The surface this binder covers on phosphopantetheine adenylyltransferase from Natranaerobius thermophilus is made of an exposed strand edge, a neighbouring helix with hydrophobic side chains, and a rim of charged and polar residues. The binder is a 79-residue miniprotein. Every structure and outcome here comes from a computational model, so the effects are plausible predictions that no experiment has checked.

Target sequence: MKTVIYPGSFDPPTNGHLDIIQRAARVFDKVIVAVLNNPEKNPMFTVAERRKMLEMITKEYANVEIDDFNGLLVDYVREKQVSIVIKGLRAISDFENEMQMALTNRKLAPDIETIFMMTNHKCSFLSSSVVKEVVAFDGCIEGLVPEQIQDYIIEKRNSQRK

Starting binder: MVVKIYEGDDGFFIFSDRVLDNPDDIRVVKKLFKAFMEVRQNAEESGEEFNAEAFKEKVEENVSLSDEEKRKFYEVLLR

Predicted starting complex, target first:
Amino acid sequence: MKTVIYPGSFDPPTNGHLDIIQRAARVFDKVIVAVLNNPEKNPMFTVAERRKMLEMITKEYANVEIDDFNGLLVDYVREKQVSIVIKGLRAISDFENEMQMALTNRKLAPDIETIFMMTNHKCSFLSSSVVKEVVAFDGCIEGLVPEQIQDYIIEKRNSQRK
Amino acid sequence: MVVKIYEGDDGFFIFSDRVLDNPDDIRVVKKLFKAFMEVRQNAEESGEEFNAEAFKEKVEENVSLSDEEKRKFYEVLLR
């Protein structure tokens, strides 16, 4: 039985995130999608809101579990007794930087394996930052985020306006 | 260590950081990744799905690997 952790901010979740989750759910026996609680970042959504959105878009995947954590990823992964972490790759330009980071992480935690997964081409330029920018200018987010959470995101933007 | 490539739709390329044990292996994985990206782009431009045979052909053209190295470094999986 192979359990993997897919960590991220998910602020908000995007179609790129869901693509990786779906692919991971096909390959591994269990996928833990773990929301990083970084207090020095200024997220659009609370950890609870990000978990709720992830639960809404992953309901149909029986082997997907939503969690959150504070602090270092390596400490969290070891606490969960999981040896495999997933990281998405969007483009060839990410490859060199991601490999340098992976070499560093292997020196710090040689017992933890990182599995890289390529996102689909439609998601290669997609990030939570792009979604937030589009939403801030009243742009359409259809196709950027899963349909189930579009209204939730728009309502959040509206509630933050004065 | 094996790169896994899944056929269908826009394809799926997955690999482990365990390929980083040897600098030569990193170079091979990068070449396979580049070949995958080219095949995926060509399939999209033609309105076709990602195809395992097209990937194998691209590797033959652009990556100088022995048959043993090919078996060592990548595996094509059906949908």
């Amino acid at each position: 039985m192979k359990t993997v952790i897919y960590p991220g901010s998910f602020d908000p979740p995007t179609n790129g995130h869901l693509d990786i989750i779906q692919r991971a759910a096909r390959v591994f026996d269990k996928v833990i999608v773990a929301v990083l609680n970084n207090p020095e970042k200024n997220p659009m959504f609370t950890v609870a809101e990000r978990r709720k959105m992830l639960e809404m878009i992953t309901k149909e995947y029986a082997n997907v579990e939503i969690d959150d954590f504070n602090g270092l990823l390596v400490d969290y992964v070891r606490e969960k007794q999981v040896s495999i972490v997933i990281k998405g790759l969007r483009a060839i330009s990410d490859f060199e930087n991601e490999m340098q980071m992976a070499l560093t992480n292997r020196k710090l935690a040689p017992d933890i394996e990182t599995i890289f997964m390529m996102t689909n081409h439609k998601c290669s330029f997609l990030s939570s930052s792009v979604v937030k920018e589009v939403v801030a200018f009243d742009g359409c987010i259809e196709g950027l985020v899963p349909e189930q959470i579009q209204d939730y995101i728009i309502e959040k933007r509206n509630s933050q306006r004065k | 260590m094996v790169v896994k490539i899944y056929e269908g739709d826009d394809g799926f390329f997955i690999f482990s950081d365990r390929v980083l044990d040897n600098p030569d292996d990193i170079r091979v994985v990068k070449k396979l990744f580049k070949a995958f990206m080219e095949v995926r782009q060509n399939a999209e431009e033609s309105g076709e799905e990602f195809n395992a045979e097209a990937f194998k052909e691209k590797v033959e053209e652009n990556v100088s690997l022995s048959d043993e190295e090919k078996r060592k470094f990548y595996e094509v999986l059906l949908r």

At the start, the binder's second strand pairs with the target's strand, backbone to backbone, at T114, F116 and M118. Binder F15 and F33 rest on target L89 and F95, while binder D10 and K30 form salt bridges with target R23 and E96. Each candidate makes substitutions in the binder and is compared with the reference, the best design so far.

Does the binder bind the target better with F12D, E44I and S64D? Yes, better, the model predicts. Strand residue F12 lay against target R23 and M117, whereas aspartate forms salt bridges with target R23 and R26, suggesting that this basic patch suits an acid. In the binder's first helix, I44 gives up a hydrogen bond to target H121 but still leans on it, and binder D10 now bonds to that histidine. Loop position 64 stays clear of the target. All three substitutions carry forward in the new reference.

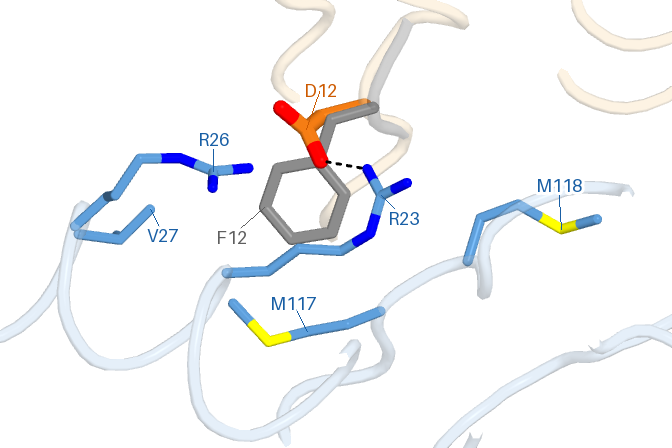
F12D near target R23, R26 and M117, with the old side chain gray, the new one orange and target residues blue. The close-ups each come from a single predicted structure, whose polar contacts are dashed; only those that persist from model to model count as bonds in the text.

Do G11E, R18M and L20D reduce the binder's affinity for the target? Yes, predicted affinity falls sharply. The model cannot place this candidate reliably, so its contacts are unknown. In the reference, these loop residues reach target R23, P110 and the M99/L103 patch, respectively. A charge on that greasy patch may be costly, as may losing glycine's flexibility.

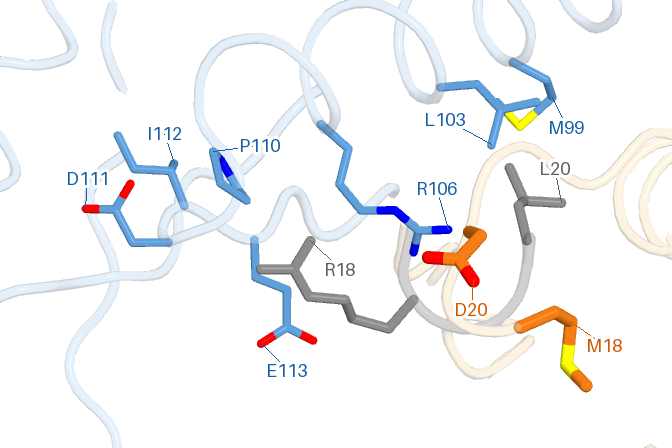
R18M and L20D, overlaid on the reference pose, near target M99, L103, R106, P110 and E113.

How do F15W, D17H and M37Y look for binding? Poor; modelled binding deteriorates greatly. Tryptophan keeps the strand pairing but loses phenylalanine's contact with target L89, perhaps because the larger ring fits differently. H17 still pairs with target T114 but loses the backbone bond to R106, and Y37 touches target M118 as methionine did.

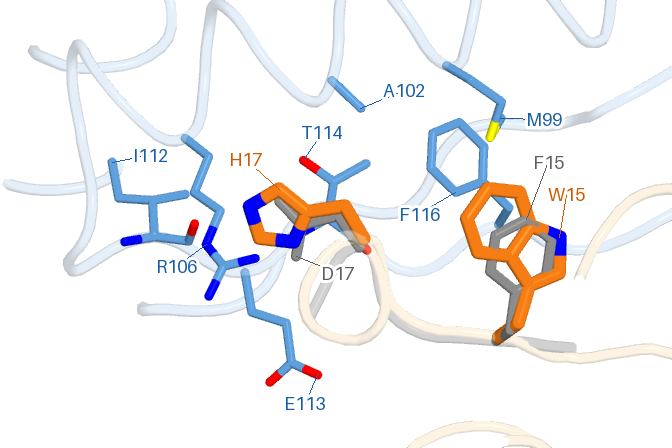
D17H and F15W with target M99, R106, T114 and F116.

Are F13L, S16E and M37V deleterious to binding? Yes, severely so in the prediction, which finds no dependable pose. Binder S16 had a hydrogen bond to target E113, so glutamate there would plausibly bring two negative charges together. The other substitutions shrink side chains near target M118 and may contribute.

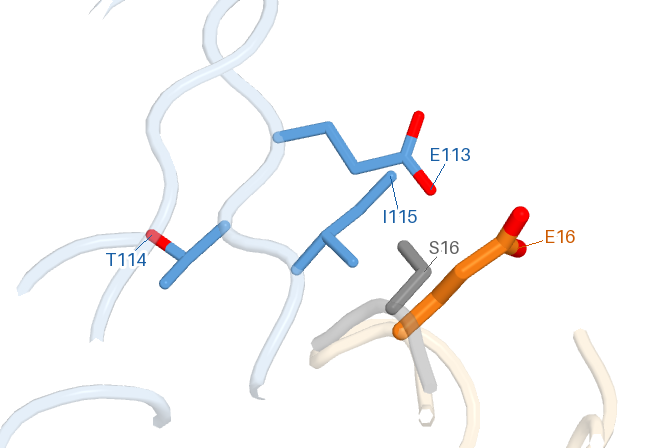
S16E beside target E113, T114 and I115.

Would the candidate with D10Q, F15G and F33M bind better or worse than the reference? Much worse, by the model's estimate. Glycine keeps the backbone bond to target F116 but has no side chain to cover L89, F95 and M99. M33 lets go of target A91 and I92, and Q10 loses the aspartate's links to target R23, N120 and H121. Strand pairing alone seems insufficient.

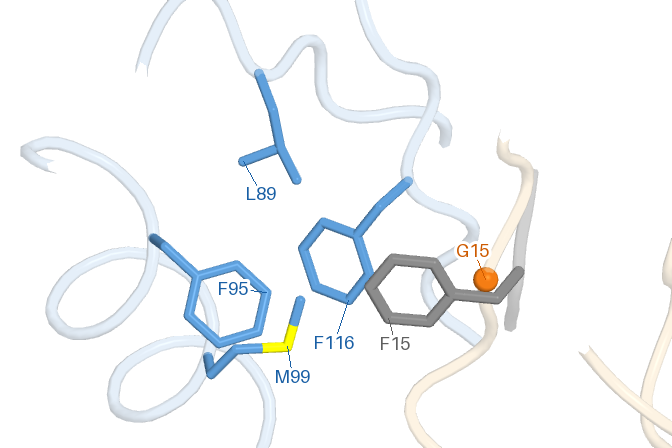
F15G with target L89, F95, M99 and F116.

Does the binder do better with D10L, F36L and R40F? No, it is predicted to bind far worse. Leucine at 10 only grazes the target, with no salt bridge or hydrogen bonds. On the helix, L36 sits closer against target M118, and F40 still covers M118 and H121 but cannot make arginine's bond to the T119 backbone. Hydrophobic contact appears a poor substitute for these polar links.

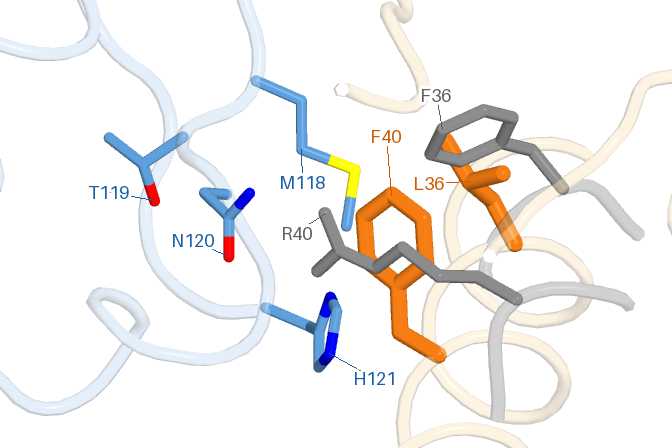
R40F and F36L near target M118, T119 and H121.

Do I5V, D17S and K34L reduce affinity? No, computed affinity seems steady. Serine keeps the bonds to target T114 and R106 and removes a negative charge beside E113, so the aspartate looks dispensable. Position 5 stays off the interface, and L34 touches target I92 as lysine did. Binder R18 loses its bond to target P110, while new salt bridges join it to target E113 and binder D21 to target R106. With no net gain, the reference stays.

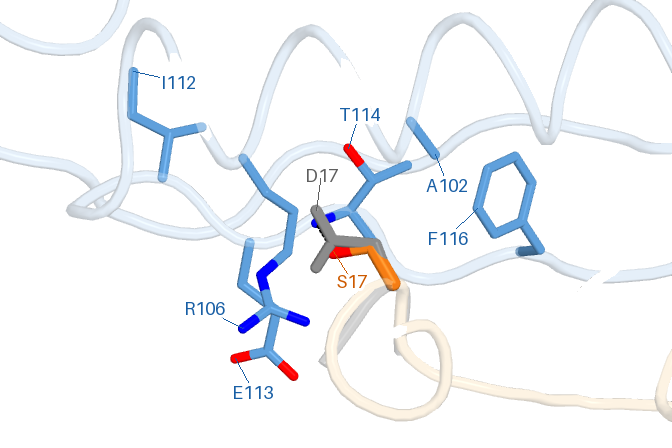
D17S with target R106, E113 and T114.

How do R18Y, L20F and R40A look for binding? Very poor; the model no longer settles on a trustworthy complex. Both binder arginines had hydrogen-bonded to the target's backbone, R18 at P110 and R40 at T119, and L20 lay on target M99 and L103. Two bulky rings in the loop and a truncated helix side chain could each interfere.

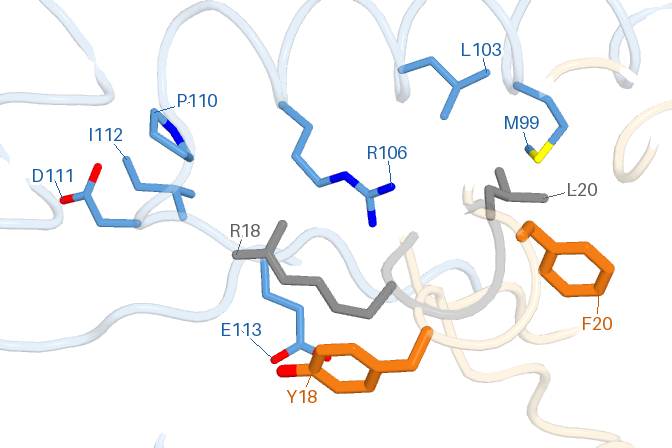
R18Y and L20F, overlaid on the reference pose, near target M99, L103, R106 and P110.

Are F15V, D17N and R18I deleterious to binding? Yes, the expected loss is large. Valine still touches target M99 and F116 but falls short of L89 and F95. N17 keeps the pairing with target T114 and adds a bond to the A102 backbone, while I18 loses the bond to target P110. The added contacts seem unable to offset an underfilled hydrophobic patch.

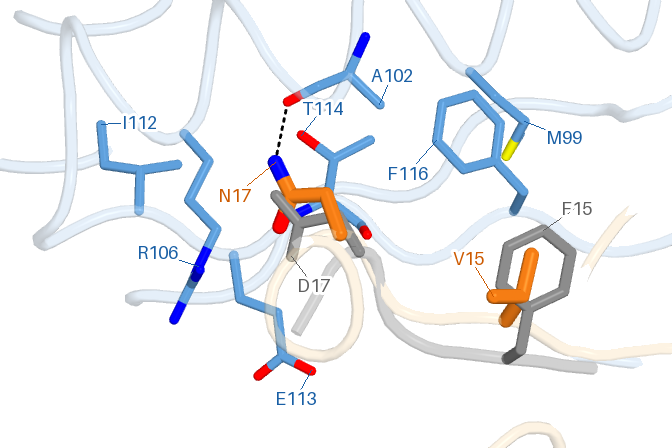
D17N and F15V with target M99, A102, T114 and F116.

Would the candidate with D21Q, P23Q and K58Y bind better or worse than the reference? Better, according to the model. Binder P23, early in the first helix, only brushed target L103, whereas glutamine hydrogen-bonds to target Q100. Q21 remains at the fringe of target R106, Y58 makes no lasting contact, and binder L20 slips off target L103. The new hydrogen bond is a plausible cause, though it is not tested alone. This candidate becomes the reference, with all three substitutions.

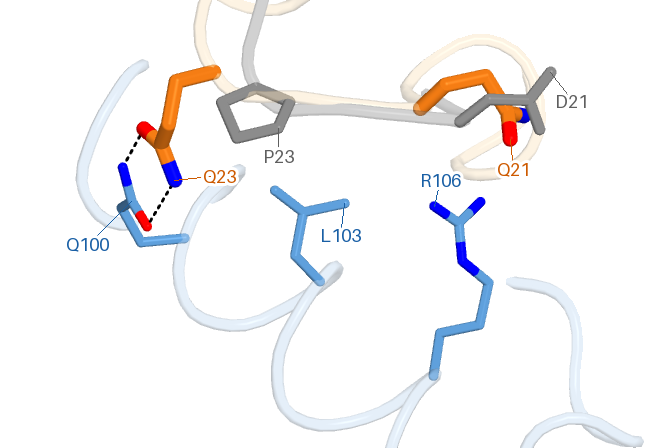
P23Q and D21Q near target Q100, L103 and R106.

Does the binder bind better with S16R, R18K and I44S? No, the prediction is much worse. R16 replaces serine's hydrogen bond to target E113 with a salt bridge, which sounds attractive. But K18 loses the bond to target P110, and S44 no longer reaches target H121. A complementary charge does not guarantee a better design.

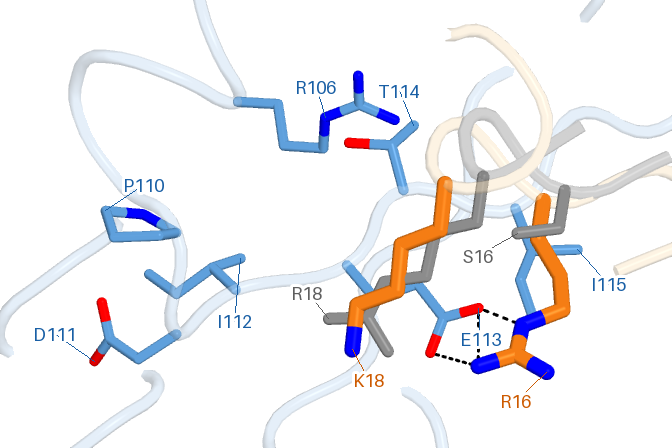
R18K and S16R with target R106, P110, E113 and I115.

Do D10N, Q21L and F36D reduce affinity? Yes, modelled affinity drops steeply. Asparagine is about the size of aspartate, yet loses its hold on target R23, N120 and H121, which suggests that the charge matters. D36 withdraws from hydrophobic target M118, and binder R40 loses its contacts as well. L21 stays marginal, as glutamine was.

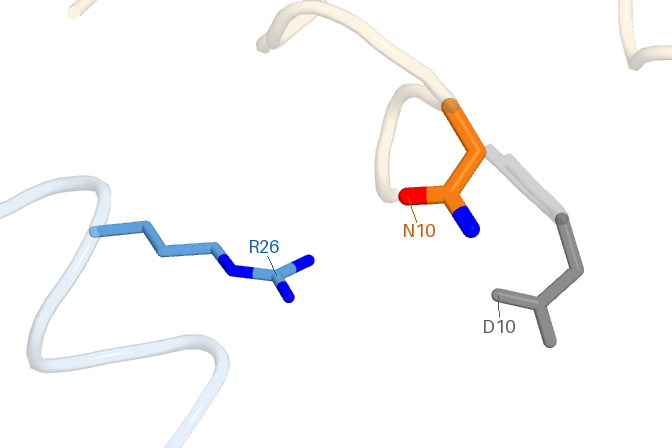
D10N with target R26, the reference binder overlaid on the candidate's pose.

How do F13W, V29F and M37Y look for binding? Poor, with a large predicted decline. W13 keeps the backbone bond to target M118 but no longer rests against that residue. F29 still meets target F95, and Y37 adds target I92. Meanwhile binder D10 loses its salt bridge and F33 leaves target L89, so the extra bulk may be displacing neighbours.

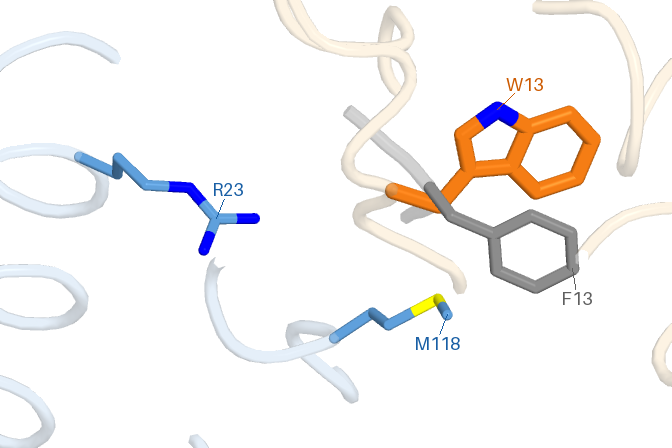
F13W near target R23 and M118.

Are R18Q, I26K and F33Y deleterious to binding? Yes, plainly so in the model, though not drastically. Binder K26 gains a salt bridge with target E96 but gives up isoleucine's contact with F95 and L103. Y33 hydrogen-bonds to the target's R90 backbone while leaving L89, A91 and I92, and Q18 loses target P110. The polar gains apparently do not repay the lost packing.

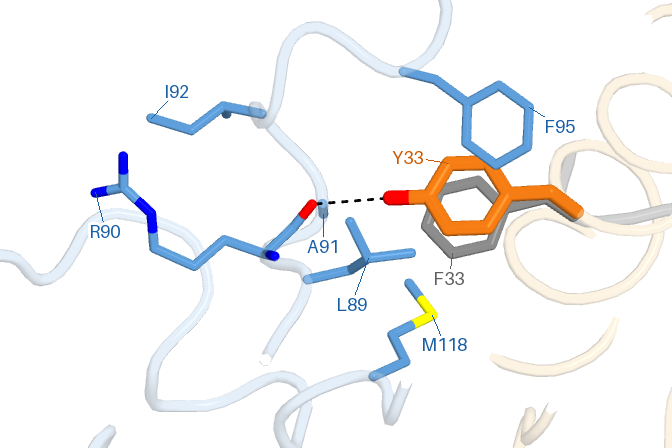
F33Y with target L89, R90, A91, I92 and F95.

Would the candidate with F13L, I26V and R40N bind better or worse than the reference? Far worse, the computation suggests. All three side chains shrink. Binder V26 retains target M99 but loses F95, E96 and L103. L13 keeps only its backbone bond to target M118, and N40 touches target N120 in place of M118, T119 and H121. The thinner interface probably explains the decline.

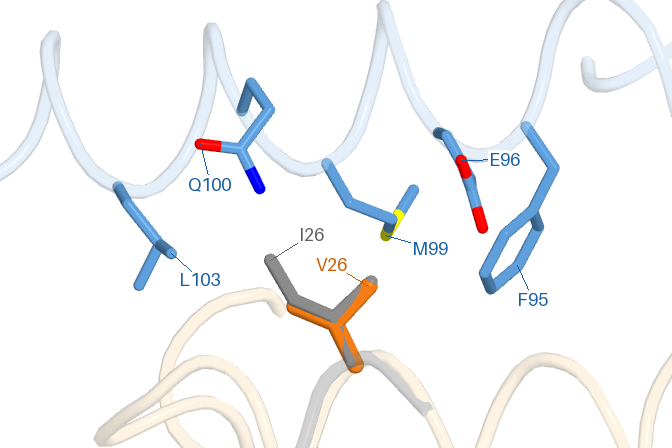
I26V with target F95, E96, M99 and L103.

Does the binder bind better with I14E, S16P and Q23R? No, predicted binding is much weaker. E14 puts a charge against hydrophobic target M117. P16 loses the hydrogen bond to target E113, and proline may distort the strand, since the next two binder residues lose bonds to target R106 and P110. Binder R23 also gives up the bond to target Q100.

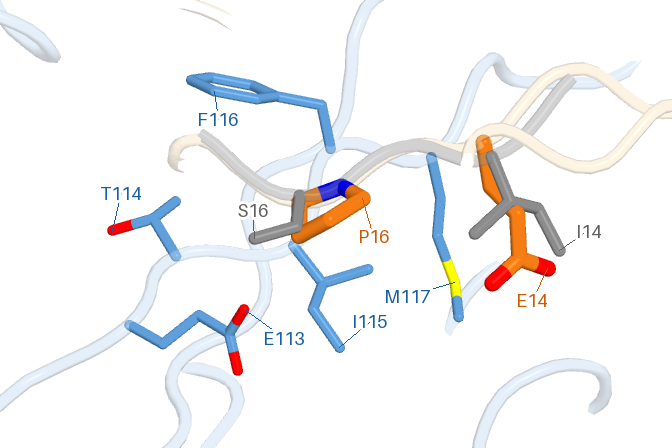
I14E and S16P along target E113, I115 and M117.

Do F15W, R18H and R40K reduce affinity? Yes, expected affinity decreases greatly. This time tryptophan keeps all of phenylalanine's partners, so lost contact at 15 cannot be the explanation. H18 loses target P110, and K40, despite keeping the positive charge, makes no stable contact. Binder D10's salt bridge and F13's pairing with target M118 also disappear, suggesting that this end of the interface loosens.

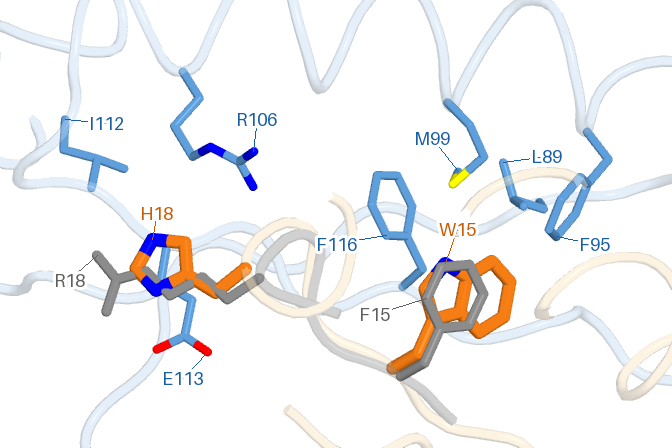
F15W and R18H with target L89, F95, M99, E113 and F116.

How do F13L, S16L and I26Q look for binding? Poor; the model shows a marked deterioration. L13 loses the backbone bond to target M118, and L16 trades the hydrogen bond to target E113 for contact with I115. Binder Q26 hardly reaches target M99, probably because a polar side chain is ill suited to the patch isoleucine covered.

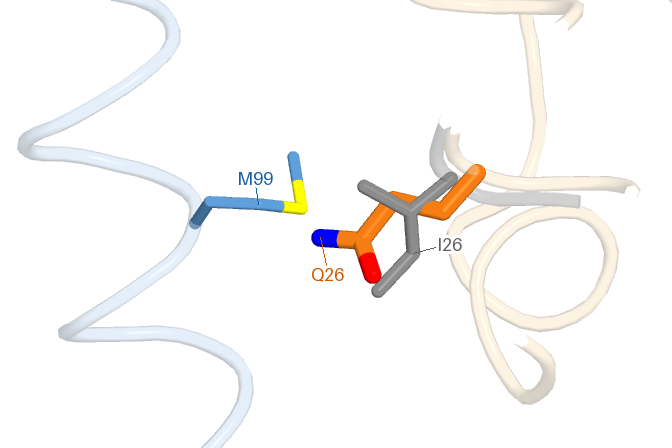
I26Q with target M99, the reference binder overlaid on the candidate's pose.

The best design overall carries F12D, E44I, S64D, D21Q, P23Q and K58Y. It is predicted to bind far better than the starting binder, with a confidently modelled interface.

Final binder: MVVKIYEGDDGDFIFSDRVLQNQDDIRVVKKLFKAFMEVRQNAIESGEEFNAEAFKEYVEENVDLSDEEKRKFYEVLLR

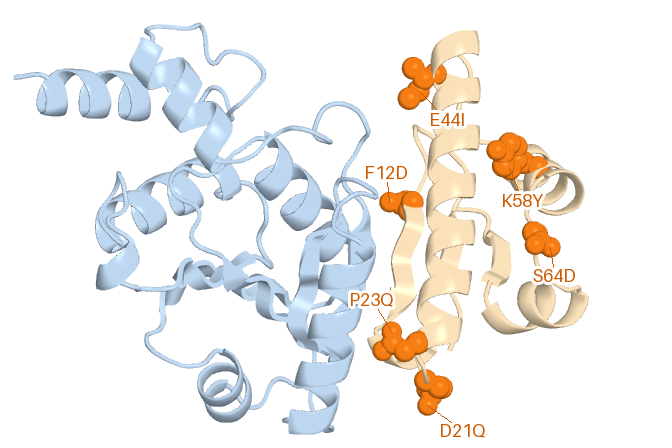
The final complex, with the target pale blue, the binder pale orange and the side chains that differ from the start as orange spheres.

What does this target want from a binder? Because substitutions always come in groups, the preferences at single positions are inferences. The predictions favor a strand paired with target T114, F116 and M118, backed by well-fitted hydrophobic side chains: phenylalanine at binder positions 15 and 33 over target L89 and F95, isoleucine at 26 over F95, M99 and L103, and F13, F36 and M37 around target M118.

At the rim, they favor aspartates at binder positions 10 and 12 facing the target's basic patch, a small hydrogen-bonding serine at 16 beside target E113, glutamine at 23 reaching target Q100, and arginines at 18 and 40 that can reach the target's backbone. Binder positions 5, 17 and 34 appear more tolerant. The predictions argue against neutralizing binder D10, shrinking or enlarging the central hydrophobic residues, putting proline in the paired strand, and placing charges on hydrophobic surface, even when the exchange offers a new salt bridge.